Scientist: The target is a dinitrogenase iron-molybdenum cofactor biosynthesis domain-containing protein from Archaea.

Target sequence: MIKIAIPTSKGGLEDKVHESLVRAETFTLVEVKDGKIERIEVVENPHKNEPYGAGSKVAIFLVNNGVNILLTPMDCPKGKAILEAGGVKIIKVKQGKSVKEVIEAFQSSSSGYSLQ

Starting minibinder sequence: SEEERQRALARAIRRVEAEGEGASLASLLELERAMVAVGLIDEEERRFARRSANDPRRYRDILMSIVRDFLGIQ

Predicted starting complex, target first:
């Protein structure tokens, strides 16, 4: 079971990757097992309006939600050290792509399915 | 006083930076205490950082990430 987080607005598979990890309205949490989506959960970002230290608080929030992989548009997301210490793998994706698109691309890349 | 707490925080940060990747646990615990004293770190963040106290390099990275994020510096 792998839990993948994507910053979103309304959330869900058809929503788009939000431009900002820290200021996203929600995170879409996708649980994948054996290449299949098992569960989708949309959680509000409790720190989207935090004036100071929001990046660190978001990172801890994601770790505490059991996130294993973060698909985010930022090259150097705030809270990187915290995410890595919590065992979260950070993978850069393009904003504006749908959650479904980035999940499918991740699954294709991570499967090693290019075997002959 | 608040001024004394702020100066203690500044000293603790400089000491950890000077020690680099080899920062001692004693220096890191002092930094954490100074961060608590000024309200820079909340209890959830403190608990999270303390989970790494047995790995000083990781503990350092977490505390410095919190400090830099709060102060708006890299």
């Amino acid at each position: 079971m792998i839990k993948i987080a994507i910053p979103t607005s309304k959330g869900g598979l058809e929503d788009k990757v939000h431009e900002s990890l820290v200021r996203a309205e929600t995170f879409t949490l996708v649980e994948v097992k054996d290449g299949k989506i098992e569960r989708i959960e949309v959680v509000e970002n409790p720190h989207k309006n935090e004036p100071y230290g929001a990046g660190s608080k978001v990172a801890i929030f994601l770790v505490n939600n059991g996130v294993n992989i973060l698909l985010t548009p930022m090259d150097c997301p705030k809270g990187k050290a915290i995410l890595e210490a919590g065992g979260v793998k950070i993978i850069k994706v393009k904003q504006g792509k749908s959650v479904k698109e980035v999940i499918e691309a991740f699954q294709s890349s991570s499967s090693g399915y290019s075997l002959q | 006083s608040e001024e004394e707490r702020q100066r203690a925080l500044a000293r603790a940060i400089r000491r950890v930076e000077a020690e680099g990747e080899g920062a001692s646990l004693a220096s890191l615990l002092e930094l954490e205490r100074a961060m608590v004293a000024v309200g820079l770190i909340d209890e959830e963040e403190r608990r999270f950082a303390r989970r790494s106290a047995n790995d000083p390099r990781r503990y350092r990275d977490i505390l410095m990430s919190i400090v830099r994020d709060f102060l708006g510096i890299q």

All structures and binding outcomes here are computed rather than measured.

What happens in the first step, with R58->K and S65->Y in the binder's fourth helix?

Colleague: The modelled interface improves, and this design becomes the incumbent. Binder S65 touched only target I82, whereas the larger tyrosine also lies against G79 and A81 and hydrogen bonds to the G79 backbone. Binder K58 keeps the arginine's contact with target A85 and adds a hydrogen bond to its backbone. Elsewhere, binder F48 reaches target G86, while binder D42 loses its salt bridge to target K57 and binder D69 fits less closely against target G55 and S56. Either mutation could account for the gain.

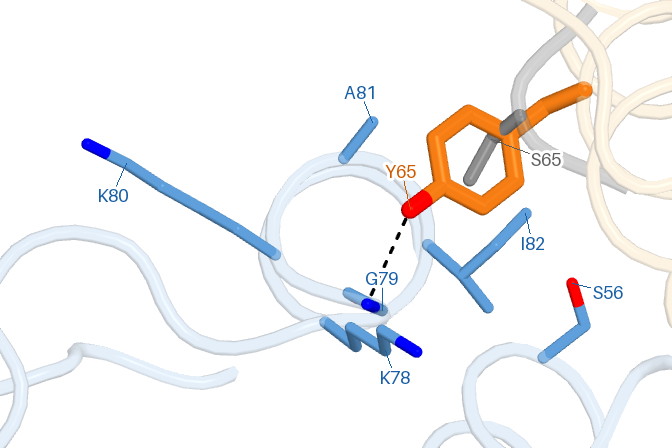
S65->Y near target G79, A81 and I82, with the old side chain in gray, the new one in orange and target residues in blue. Here and below, any dashes link polar atoms that lie close in one sampled model; the description keeps to bonds found in a majority of the models.

Scientist: What about F48->H, Y65->D and F70->D together?

Colleague: That is a large predicted loss, and the binder can no longer be placed reliably. In the incumbent, F48 in the third helix covers target I60, V63, I82, A85 and G86, Y65 lies beside target I82, and F70 meets target Y52 and G53. Exchanging these rings for polar or charged groups probably removes too much nonpolar surface, though the blame cannot be divided.

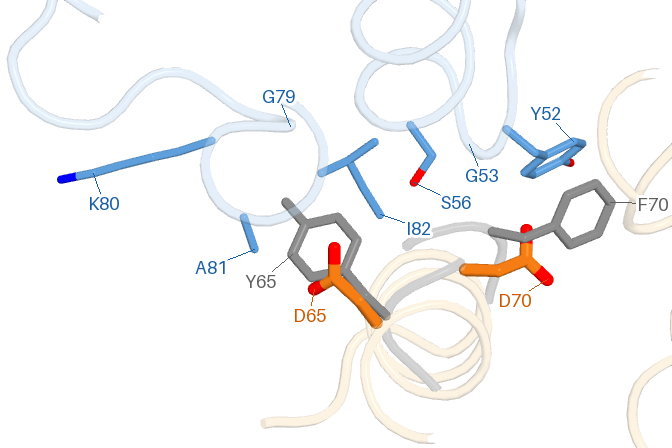
F70->D and Y65->D near target Y52, G53, G79 and I82, with the variant laid onto the earlier design's pose.

Scientist: And F70->A alone?

Colleague: The modelled interaction gets stronger, so the incumbent now carries A70. Where the ring rested against target Y52 and G53, alanine only grazes them. Meanwhile, binder D42 regains its salt bridge with target K57, and the backbone of binder D69 hydrogen bonds to that of target G53. Removing the bulk may let the end of the fourth helix settle against this target loop, which suggests that a contact can cost more than it contributes.

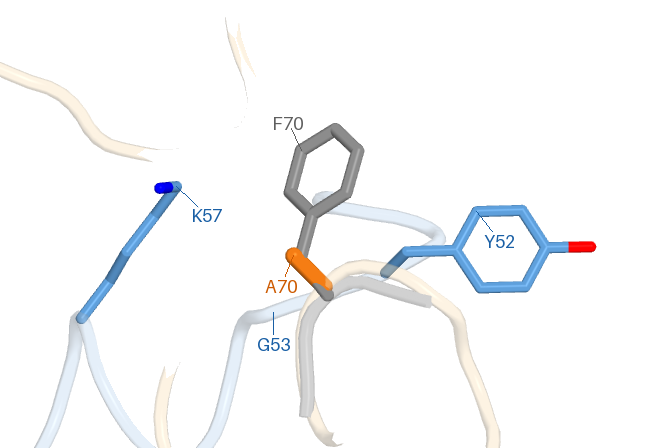
F70->A beside target Y52, G53 and K57.

Scientist: How do S27->T, V36->A and V67->L fare?

Colleague: They bring a predicted gain, and all three pass into the incumbent. Positions 27 and 36 are in the binder's second helix and 67 is in its fourth. None has a steady target contact before or after, so the contacts do not explain the result. Alanine and leucine generally suit helices better than valine, so an effect on the binder's own fold is plausible.

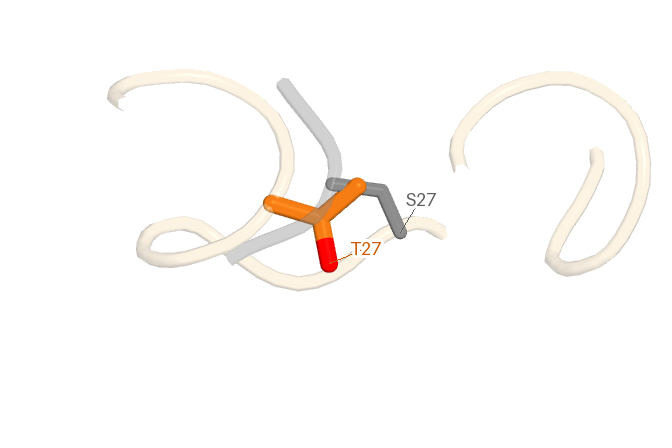
S27->T, with no target residue close enough to be drawn.

Scientist: What comes of F48->Y with R51->S, both in the third helix?

Colleague: The modelled interface deteriorates sharply. The tyrosine still meets target I60, V63, I82 and G86 and adds hydrogen bonds to the I82 and G86 backbones, but it loses A85. Binder R51 brushed target V63 and G86, and serine has no lasting contact. Binder E44 and I62 also pick up contacts with target I60 and I82, respectively. Burying a hydroxyl in this greasy patch may cost more than its hydrogen bonds return, although losing the arginine could matter too.

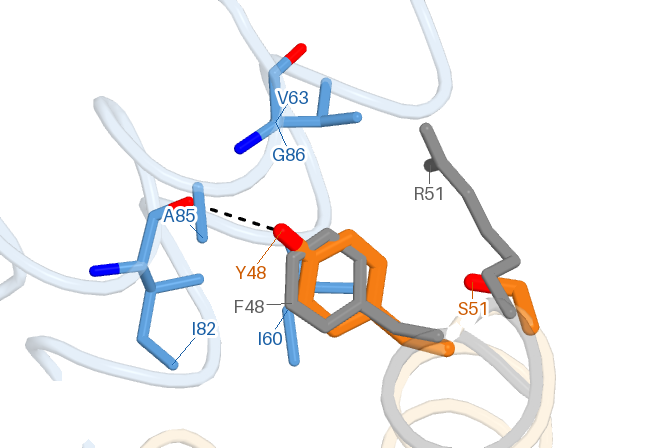
F48->Y and R51->S facing target I60, V63, I82, A85 and G86.

Scientist: Suppose the acids change length, with E45->D and D69->E?

Colleague: The pair is predicted to be strongly deleterious, leaving no dependable binding arrangement. In the incumbent, E45 in the third helix forms a salt bridge with target K57 and leans on I60. D69 in the fourth helix hydrogen bonds to the backbones of target G53, G55 and S56 and to the S56 side chain. Both charges are conserved, so reach and geometry are the likely problem, at one position or both.

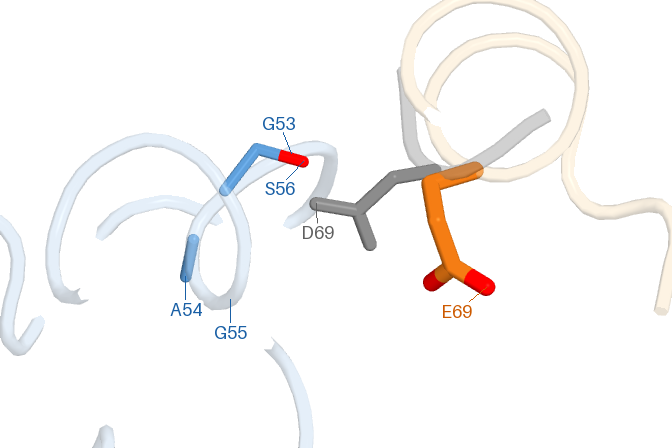
D69->E near target G53, A54, G55 and S56, with the variant laid onto the earlier design's pose.

Scientist: What do E2->R and I41->L do?

Colleague: Together they are predicted to be neutral, and the incumbent stays. Position 2 is in the binder's first helix and 41 is in a loop. Neither engages the target steadily with its old or new side chain.

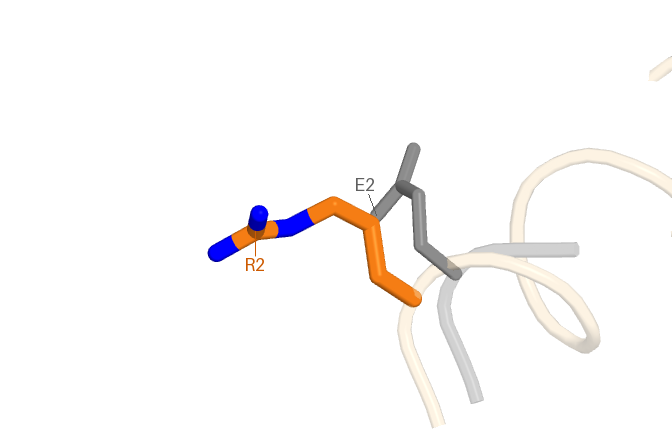
E2->R, with no target residue near enough to show.

Scientist: And S52->A in the third helix?

Colleague: The modelled interaction is about as strong as before. Neither serine nor alanine holds a target contact here, so the hydroxyl appears dispensable. The incumbent keeps its serine.

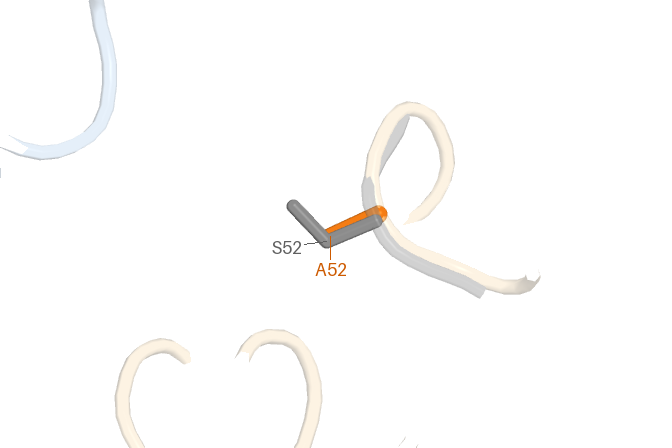
S52->A, with no target residue within drawing range.

Scientist: What does I41->L do by itself?

Colleague: There is no appreciable predicted gain or loss. This swap between hydrophobic isomers leaves the loop position off the target. Binder E45 nestles closer to target K57, but that does not displace the incumbent.

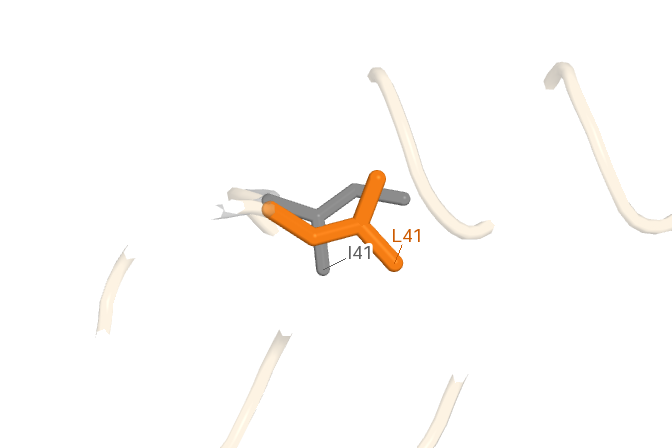
I41->L, with no target residue close enough to appear.

Scientist: How about D42->P, E44->Y and Y65->F?

Colleague: The modelled interaction gets much weaker, and the binder's placement becomes uncertain. Proline cannot make the salt bridge from binder loop position 42 to target K57, and it restricts the backbone. Tyrosine adds bulk at the start of the third helix, where E44 only skimmed target I60 and N64. Phenylalanine keeps the ring at 65 but lacks the hydroxyl to bond with target G79. Any of these could contribute.

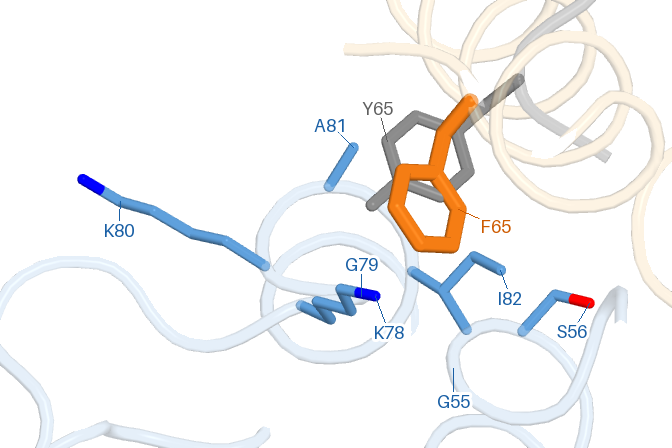
Y65->F near target S56, G79, A81 and I82.

Scientist: What is the effect of N54->G?

Colleague: It is predicted to be neutral and is not carried forward. This binder loop residue has no steady target contact in either form, and the loop seems to tolerate glycine's flexibility.

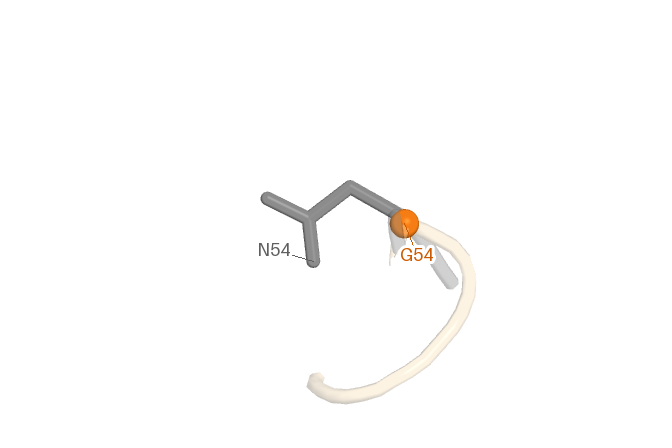
N54->G, with no target residue near enough to draw.

Scientist: And E2->R combined with S52->A?

Colleague: The modelled interface holds level with the incumbent's. Both positions remain free of lasting target contacts, and combining the mutations reveals no hidden benefit.

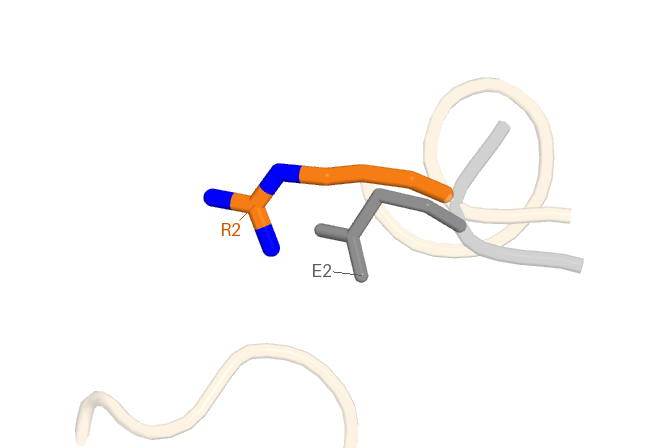
E2->R, shown without target residues because none is close.

Scientist: What about E2->R alone?

Colleague: Predicted binding is essentially unchanged. Even a charge reversal seems to matter little here, presumably because neither side chain has a partner on the target.

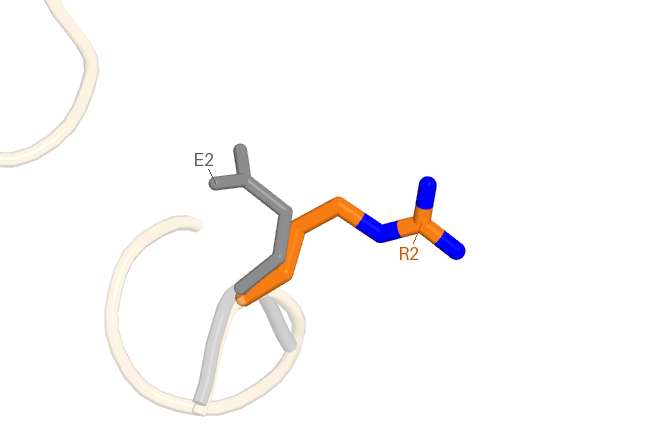
E2->R, with the target too distant to be drawn.

Scientist: Where does a step with E45->L and A70->G lead?

Colleague: To a large predicted loss. Leucine keeps the contact with target I60 and reaches S56, but cannot form the salt bridge to K57. Binder D42 loses its bridge to that lysine too, F48 slips off target V63, and K58 loses its hydrogen bond to target A85, while Y65 gains contact with target S56. Glycine at 70 grazes target Y52 and G53 much as alanine did. Leaving K57 without its acidic partners is a plausible cause, but glycine may also loosen the helix.

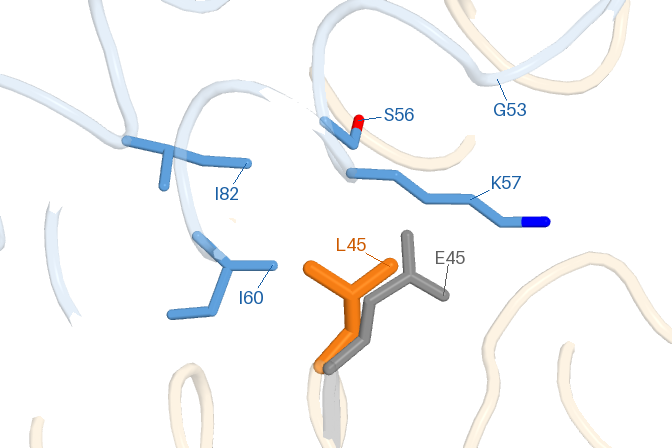
E45->L near target S56, K57 and I60.

Scientist: What happens with V38->A in the second helix?

Colleague: The modelled interface neither improves nor deteriorates noticeably. Trimming this side chain removes no steady target contact and creates none, so the incumbent stands.

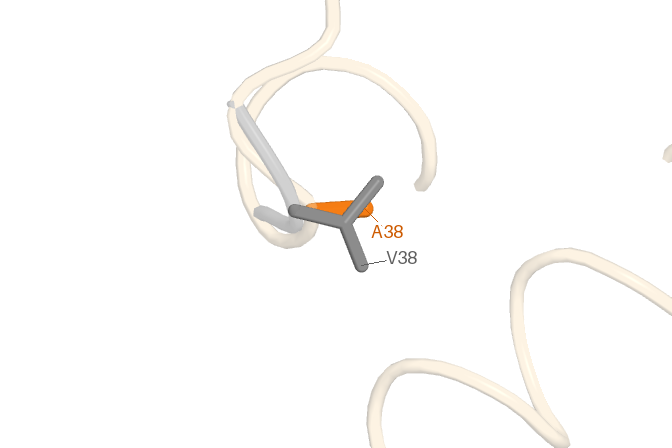
V38->A, with no target residue close enough to show.

Scientist: And F48->H on its own?

Colleague: That mutation is predicted to be severely deleterious, and no trustworthy complex emerges. Phenylalanine spans the patch formed by target I60, V63, I82, A85 and G86. Histidine is smaller, and its ring nitrogens need polar partners that these side chains cannot supply. Together with the earlier tyrosine variant, this suggests that the site needs a nonpolar ring, and that being aromatic is not enough.

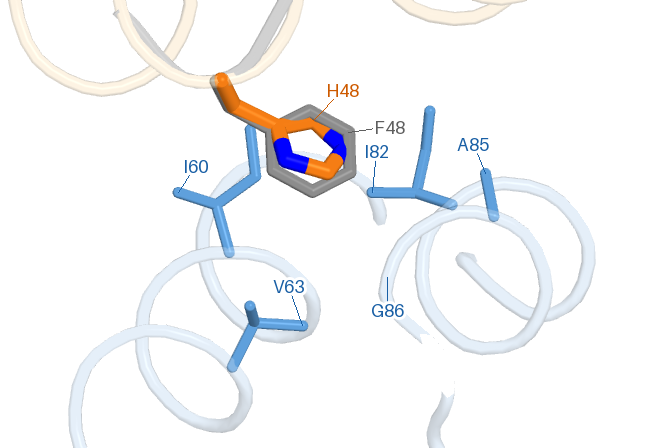
F48->H facing target I60, V63, I82, A85 and G86, with the variant laid onto the earlier design's pose.

Scientist: What about A10->S, S52->A and N54->G together?

Colleague: Their combined effect is predicted to be neutral, so none is kept. Position 10 in the binder's first helix, like 52 and 54, makes no persistent target contact before or after.

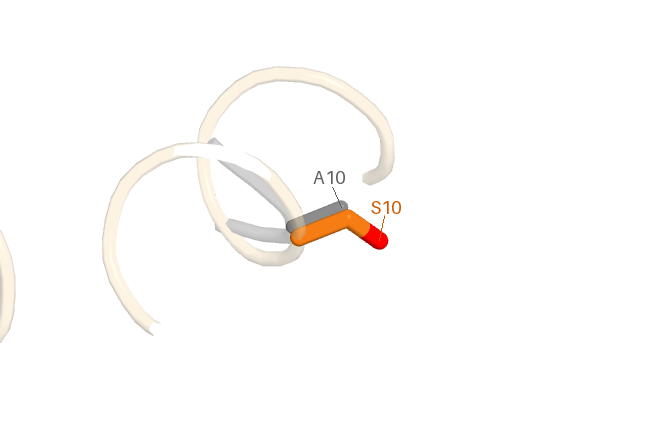
A10->S, with no target residue in drawing range.

Scientist: How does D69->E fare alone?

Colleague: The modelled interaction gets weaker, though less drastically than when E45->D accompanied it. Glutamate preserves the hydrogen bonds to target G53, G55 and S56, while its close nonpolar contact shifts from G53 to G55. Those similar contacts do not readily explain the loss. The longer, more flexible chain may pay more to hold its carboxylate at the start of this target helix, where backbone NH groups welcome a negative charge.

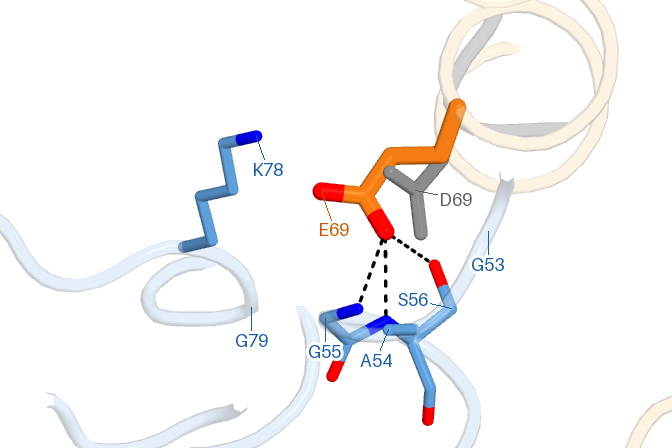
D69->E beside target G53, A54, G55 and S56.

Scientist: Which design is best overall?

Colleague: The incumbent from the fourth step, carrying S27->T, V36->A, R58->K, S65->Y, V67->L and F70->A. It is a large predicted gain over the start, with a confidently modelled interface.

Final sequence: SEEERQRALARAIRRVEAEGEGASLATLLELERAMAAVGLIDEEERRFARRSANDPRKYRDILMYILRDALGIQ

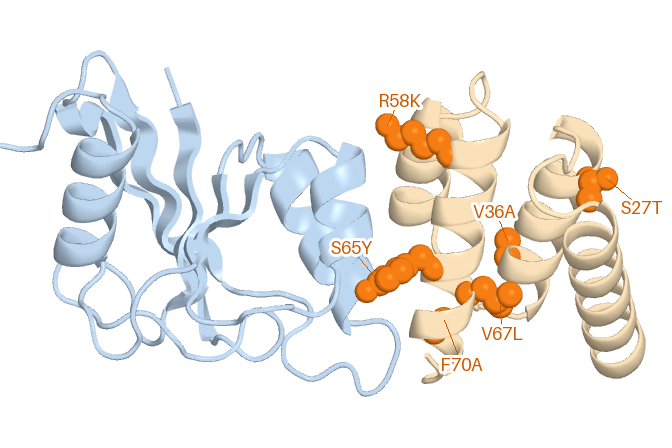
The whole final complex, with the target in pale blue, the binder in pale orange and side chains that differ from the start as orange spheres.

Scientist: So what does this target want from a binder?

Colleague: The predictions favor a nonpolar center with well-placed polar groups around it. Binder position 48 suits phenylalanine, covering the target patch around I60, V63 and I82. Position 69 suits the short aspartate against target G55 and S56, and a small alanine at 70 does better than phenylalanine. Single mutations support these preferences.

The rest is less certain, resting on combined mutations and modelled contacts. The favored design has D42 and E45 pairing with target K57, Y65 lying across target A81 and I82 while bonding to the G79 backbone, and K58 and I62 meeting target A85. It also keeps T27, A36 and L67, which make no steady target contact.

The predictions argue against a polar ring at 48, a longer acid at 69 or a bulky ring at 70, and more tentatively against removing the acids facing target K57 or the tyrosine at 65. The mutations tried at binder positions 2, 10, 38, 41, 52 and 54 make little predicted difference.